Mutating a nanobody against an Acidobacteriota arginine repressor

An exposed aspartate on one helix of this Acidobacteriota arginine repressor marks the site, where it met the backbone of the nanobody's CDR2 loop. Every statement here about binding rests on computed structures and outcomes, not on experiments.

Target sequence: MNLDEAILSHLSRRPITEQADLLALLKTEGYDLTLSTLSRHFKKLNVRKEDGRYQRMRPAAVPTHPFTLQKVPPILIVVKTTPGFAQPMALALDQAALPSLAGTIAGDDTIFLAPREAALLDRLEQEVRGRLAMGL

Starting nanobody: EVQLQASGGGLVQPGGSLRLSCAASGITVSSAPWSWYRQAPGKQREVVATILISGGADYQDSVEGRFTISRDMAKNTVYLQMNSLKPEDTAVYFCNAIRVDPGLEEYWGQGTQVTVSS

Here is the predicted structure of the unmutated complex.
Amino acid sequence: MNLDEAILSHLSRRPITEQADLLALLKTEGYDLTLSTLSRHFKKLNVRKEDGRYQRMRPAAVPTHPFTLQKVPPILIVVKTTPGFAQPMALALDQAALPSLAGTIAGDDTIFLAPREAALLDRLEQEVRGRLAMGL
Amino acid sequence: EVQLQASGGGLVQPGGSLRLSCAASGITVSSAPWSWYRQAPGKQREVVATILISGGADYQDSVEGRFTISRDMAKNTVYLQMNSLKPEDTAVYFCNAIRVDPGLEEYWGQGTQVTVSS
Repeated sequence: MNLDEAILSHLSRRPITEQADLLALLKTEGYDLTLSTLSRHFKKLNVRKEDGRYQRMRPAAVPTHPFTLQKVPPILIVVKTTPGFAQPMALALDQAALPSLAGTIAGDDTIFLAPREAALLDRLEQEVRGRLAMGL
Repeated sequence: EVQLQASGGGLVQPGGSLRLSCAASGITVSSAPWSWYRQAPGKQREVVATILISGGADYQDSVEGRFTISRDMAKNTVYLQMNSLKPEDTAVYFCNAIRVDPGLEEYWGQGTQVTVSS
């Protein structure tokens, strides 16, 4: 279990109200941290103290918009969506680090996506549909 | 100056009980998490029990249900009640505190020997 997984595990199992308590729990698992190291991981994981306890905060989601998706073999996927929303949707897809995605180009209502190679076109379609269905 | 004085060890038969004490000065027991560690001959030091500032406790699997960590605010002391002792519990036991304000400091008490033999 890596450090980030250990942190989130302890935060989910019990309310943690003090950094010292989390450090003590992590030390029992063999993680000997400084406060500055813990603070960096909190920023990475988007962990803050809210309602008296440390917890992971979800980033604000881009609103879900209707879309259509069409494969254009061998190397293109075309996504159509609400005018004005293609660019934020494409940014979210780029930031999702989809394994099969080489890149995107977005206009006002249209996104072109390219797979890393032609053999990945079907895989990329599945990754993109799954990500868009989750609301980005 | 922070000082931790562990005591209460001794020789006991299997199935017996002991209560270890860690008297603290220079630090308030409710303001820090506390742990008991043990080290058997030829083995690495291992955590046995931890009590958090919040009051929650965490135990090594091999002692859960037999050992209880607690603290007494009036005496400024942390305890480890050890019941149903087994020969494998034989070790030197150490108390430990972590203080994060003003900076991260770790404090250790002297070891107290616990020997479980027939």

Residues are numbered sequentially along each chain, not by an antibody scheme. The aspartate, target D21, accepted backbone hydrogen bonds from binder I53 and S54. Around it lay the target's helical A20, L23, A24, L25, K27 and T28, with R14, E18 and D32 in loops and L35 on another helix. Each design was compared with the parent, the best design up to that point.

Design 1 carried A57Y+L104Y. Binder A57 in CDR2 had grazed target R14, and L104 in CDR3 had brushed L23, L33 and T34. Predicted affinity was about the same. Y57 still only grazed R14, Y104 packed on L23, and binder E106 came near the like-charged target D32. Both positions apparently had room for a ring.

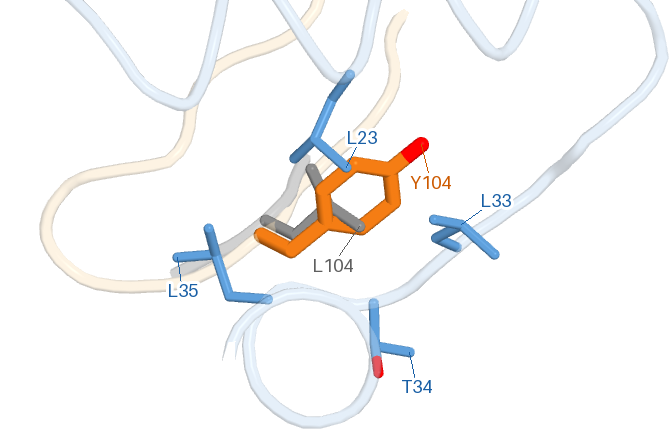
L104Y beside target L23, L33, T34 and L35, with the old side chain gray, the new one orange and target residues blue. In every panel, a dashed line is a polar contact in that particular model; the text follows the consensus of the predictions, so the two can differ.

Design 2 made D58L in CDR2, where the aspartate had formed a salt bridge with target R14 and packed on L25. It performed like the parent in silico. Leucine kept the L25 contact without the bridge, suggesting that the ion pair was dispensable or that nonpolar packing compensated.

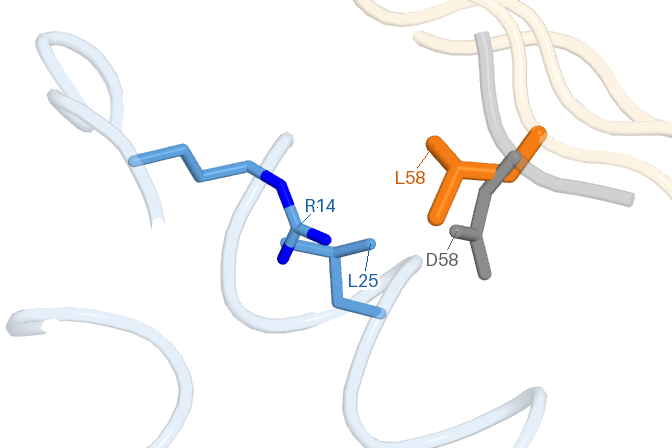
D58L with target R14 and L25.

Design 3 introduced P33V in CDR1, whose proline had rested on target A20 and A24. It was predicted to bind more weakly, and no reliable pose emerged. Proline's compact ring may both fit against these small alanines and steady the loop in a way valine cannot.

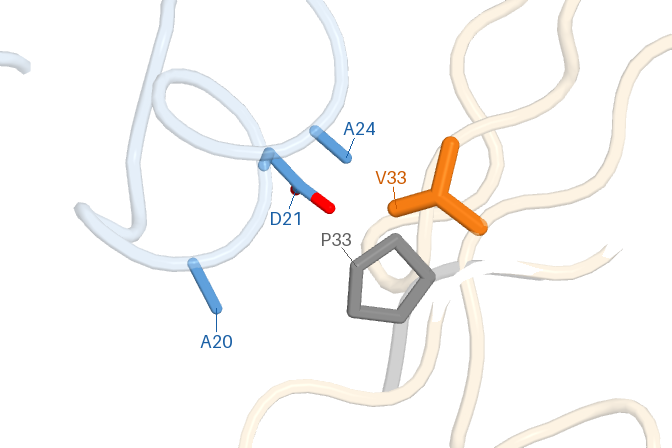
P33V with target A20, D21 and A24.

Design 4 combined L52R+D58F. Binder L52 in CDR2 had packed on target D21 and L25, and D58 had contacted R14 and L25. The predicted loss was large, and the complex could not be modelled with confidence. Since position 58 had tolerated leucine, suspicion fell on the long, charged R52 near target L25 and R14, though neither mutation was isolated.

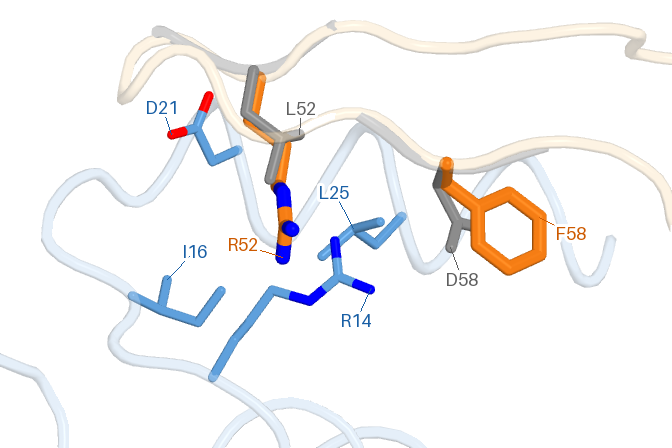
L52R+D58F overlaid on the parent's pose, with target R14, I16, D21 and L25.

Design 5 made L104F, replacing the leucine that lightly touched target L23, L33 and T34. Predicted affinity hardly moved. The phenylalanine only skimmed L33, so its extra bulk apparently found little to pack against.

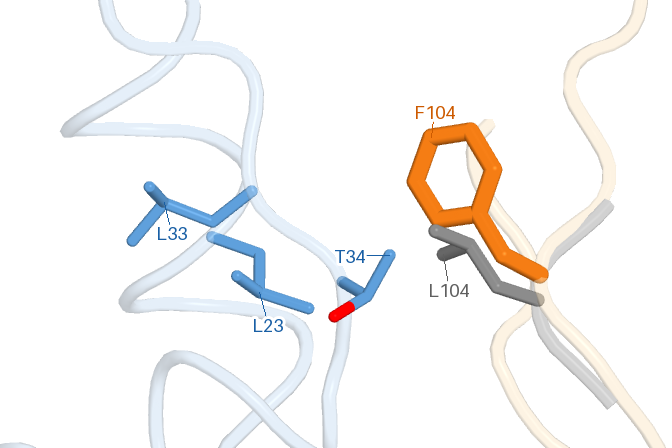
L104F with target L23, L33 and T34.

Design 6 paired D58W+G103E. Binder D58 had bridged to target R14 and leaned on L25, while G103 in CDR3 had no lasting contact. It outperformed the parent in silico and replaced it. W58 gave up the aspartate's contacts and packed on target T28, E103 made no steady contact, and binder E106 sat near D32. The broad indole reaching T28 was a plausible cause, but an effect of E103 on loop shape or charge could not be excluded.

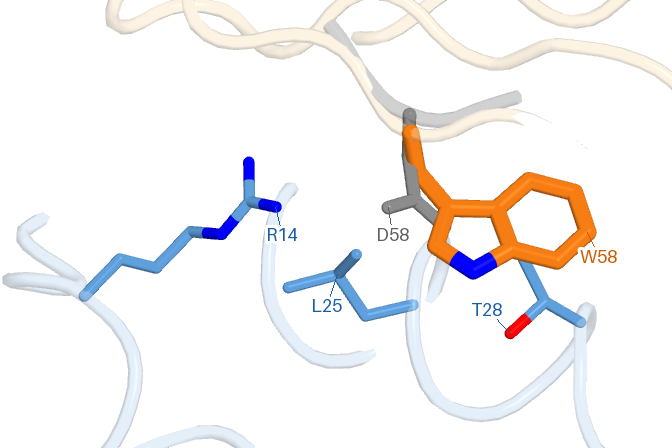
D58W with target R14, L25 and T28.

Design 7 carried P33D+L52F. Binder P33 had lain on target A20 and A24, and L52 in this parent packed on R14, D21 and L25. Predicted affinity was far lower, with no dependable pose. A carboxylate facing alanines near D21 could be costly, as could a ring crowding leucine's place.

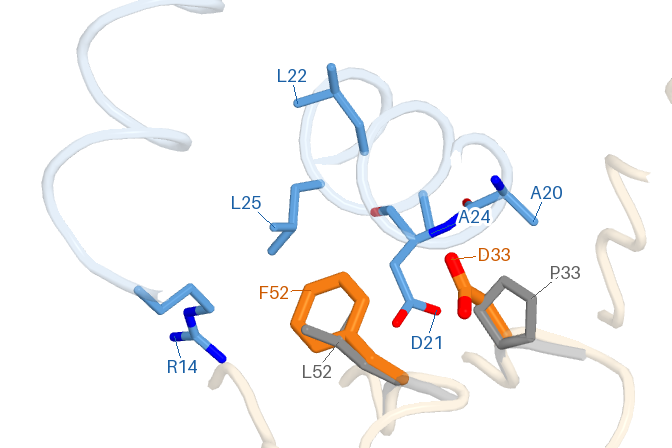
P33D+L52F overlaid on the parent's pose, with target R14, A20, D21, L22, A24 and L25.

Design 8 made L104V, where leucine had loosely touched target L23, L33, T34 and L35. The mutation was computed to be favorable, and this design became the parent. V104 packed on L35. A short, branched side chain probably settled against that leucine more readily than the original residue or the aromatic rings tried earlier.

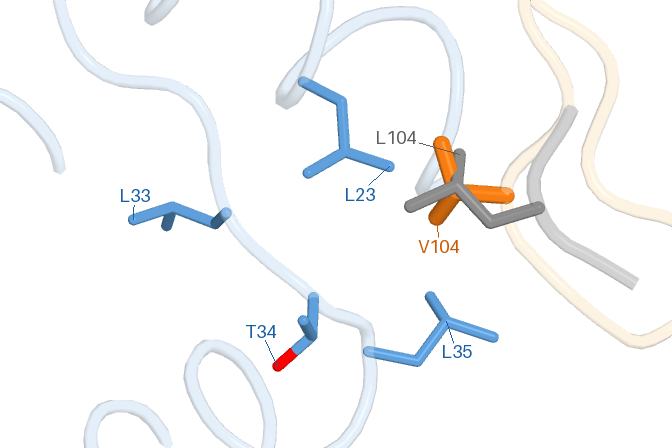
L104V with target L23, L33, T34 and L35.

Design 9 combined T50I+I98P. Binder T50 in CDR2 had grazed target A24 and T28, and I98 in CDR3 had packed on A24 and K27. It underperformed in silico. Both new residues packed on A24, but P98 missed K27. Binder R99 gained a salt bridge with target D32 and P102 packed on T34, while V104 left L35 and E106 moved away from D32. Proline may have reshaped CDR3 at a net cost, although T50I could have contributed.

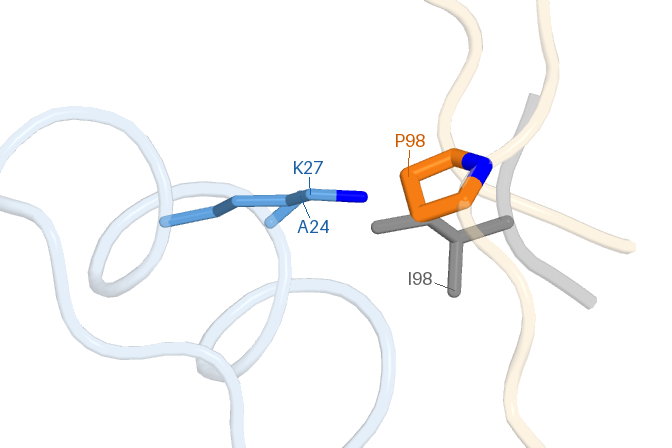
I98P with target A24 and K27.

Design 10 introduced A57E+E106I. Binder A57 had just reached target R14, and E106 in CDR3 had formed a salt bridge with K27 while lying near D32. It was predicted to bind much more weakly and had no trustworthy pose. Losing the K27 bridge probably outweighed any relief from D32 repulsion, though E57's share was unknown.

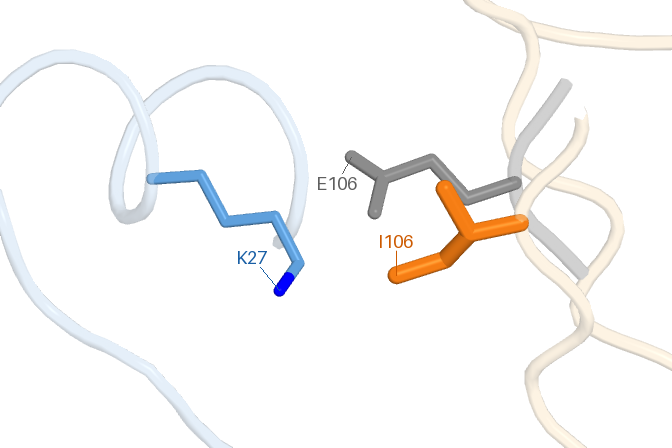
E106I with target K27.

Design 11 made L52W alone, at the leucine nestled against target R14, D21 and L25. A large predicted loss followed, and the nanobody found no convincing placement. The indole was probably too big for this spot, next to the CDR2 backbone that bonded to D21.

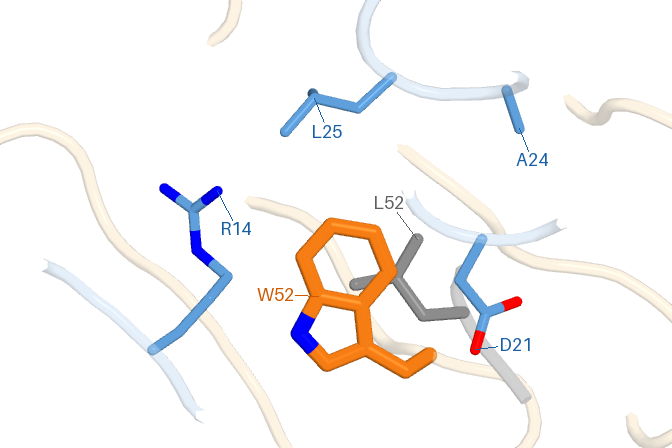
L52W with target R14, D21, A24 and L25.

Design 12 carried L52E+I98E. Binder L52 had packed on target R14, D21 and L25, and I98 on A24 and K27. The pair was computed to be strongly unfavorable, leaving the pose uncertain. Despite the positive R14 and K27 nearby, the glutamates probably put charge against the nonpolar L25 and A24, and E52 may also have repelled D21.

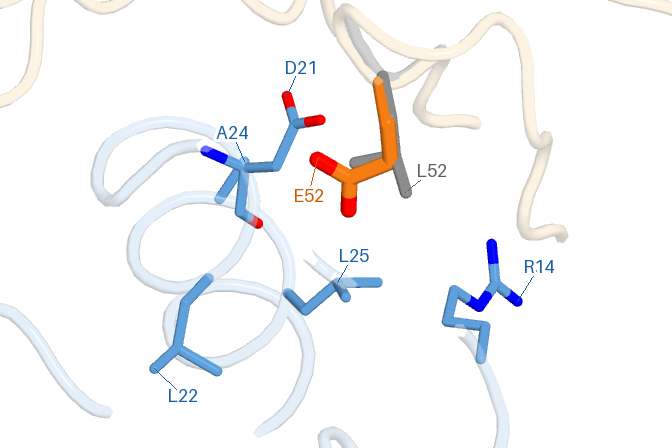
L52E overlaid on the parent's pose, with target R14, D21, L22, A24 and L25.

Design 13 made I53V. The isoleucine had packed on target E18 and D21 and hydrogen-bonded to D21 through its backbone. Predicted affinity was lower. Valine kept all these contacts, so they did not explain the result; being one carbon shorter, it may have covered less surface.

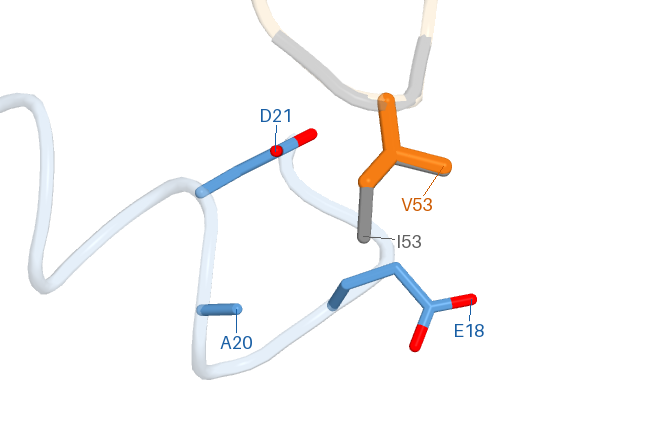
I53V with target E18, A20 and D21.

Design 14 paired T50A+E106S. Binder T50 had brushed target A24 and T28, and E106 had bridged to K27 near D32. It underperformed badly in silico, without a reliable pose. A polar replacement for E106 thus fared like the nonpolar one, again implicating the K27 bridge, although each came with another mutation.

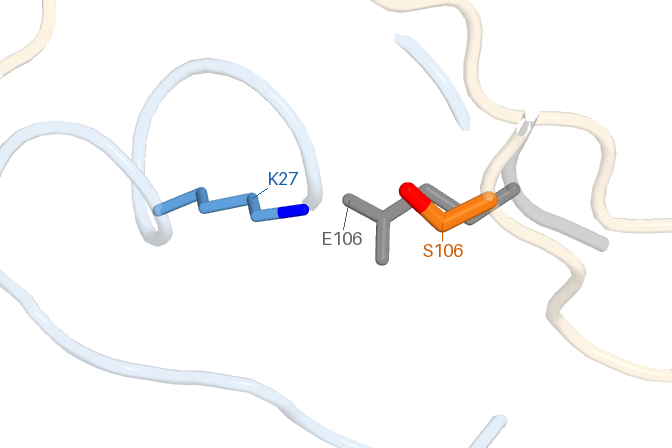
E106S with target K27.

Design 15 combined I53H+E103L. Binder I53 had contacted target E18 and D21, and E103 in this parent grazed L35. Predicted affinity fell sharply. H53 kept the isoleucine's contacts and added a hydrogen bond to D21, and binder P33 now packed on D21, but S54 lost its backbone bond to that aspartate. L103 made no steady contact. Histidine may have disturbed the CDR2 arrangement around D21, or the loss of E103's charge may have mattered.

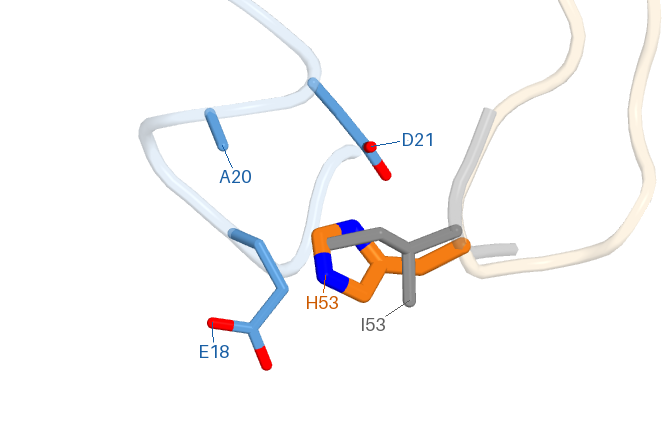
I53H with target E18, A20 and D21.

Design 16 made A57L, at the alanine that skimmed target R14. The mutation was computed to be neutral and was not kept. L57 formed a backbone hydrogen bond to R14, which perhaps added little at this exposed edge of the site.

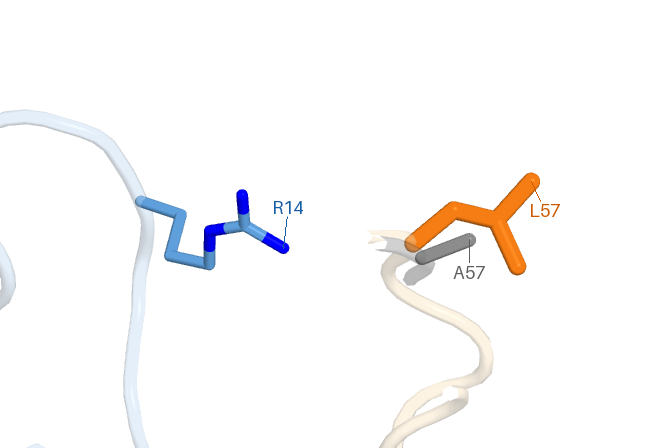
A57L with target R14.

Design 17 introduced S54L+W58Y. The backbone of binder S54 had bonded to target D21, and W58 had packed on T28. It was predicted to bind far more weakly, and no clear pose remained. Leucine may have distorted the turn facing D21, or tyrosine may have covered T28 less well; the two effects were not separated.

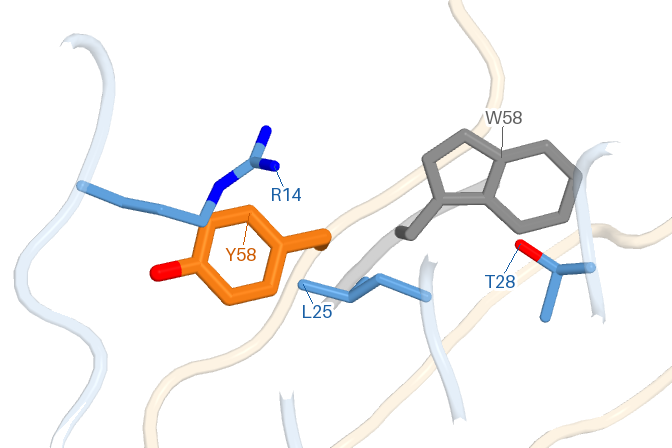
W58Y with target R14, L25 and T28.

Design 18 carried A57L+P102D. Binder A57 had grazed target R14, and P102 in CDR3 had grazed L35. The result was a predicted gain, and both mutations were kept. L57 again bonded to R14 through its backbone, while D102 only grazed L35. Because A57L alone had been neutral in the same parent, P102D appeared responsible, by itself or together with L57. Its contacts did not show why, though loop flexibility or charge might have played a part.

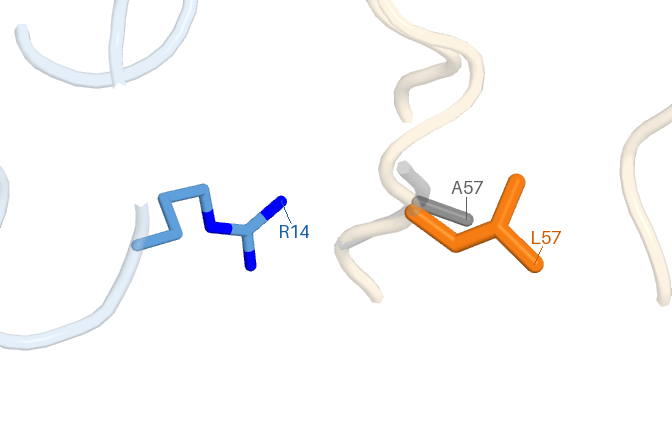
A57L with target R14.

Design 18 was the best overall. It carried A57L+D58W+P102D+G103E+L104V, far outperformed the starting nanobody in silico, and had a confidently modelled interface, in which V104 packed on both target L23 and L35.

Final nanobody: EVQLQASGGGLVQPGGSLRLSCAASGITVSSAPWSWYRQAPGKQREVVATILISGGLWYQDSVEGRFTISRDMAKNTVYLQMNSLKPEDTAVYFCNAIRVDDEVEEYWGQGTQVTVSS

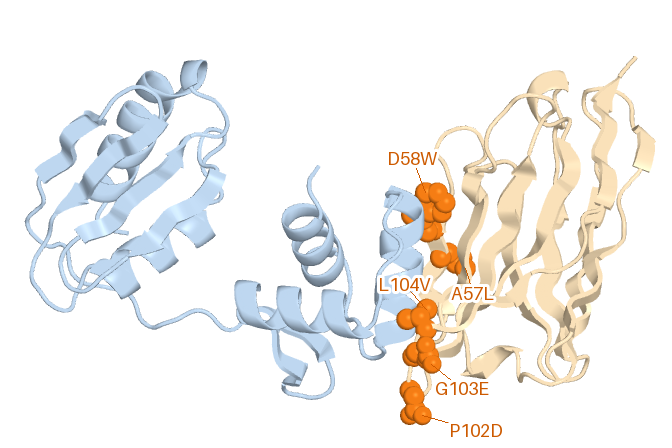
The whole final complex, with the target pale blue, the binder pale orange and the side chains that differ from the start as orange spheres.

For this target, the predictions favor a close, mostly nonpolar fit along the helix from A20 to T28, flanked by polar anchors. On the binder, that means proline at 33 over target A20 and A24, leucine at 52 against R14, D21 and L25, and isoleucine at 53, with the backbone of 53 and 54 bonded to D21. Binder V47, I98 and V100 complete the packing, although V47 and V100 were never varied. The predictions also favor a small branched residue at 104 against target L35 and, on evidence from paired mutations, tryptophan at 58 over T28, glutamate at 106 for K27, and acidic residues at 102 and 103, whose role is unexplained. Position 57 appears permissive, and the salt bridge to R14 expendable. They argue against bulk or charge at 52, replacing P33 or I53, proline or charge at 98, and trading the backbone bonds to D21 or the K27 bridge for contacts elsewhere.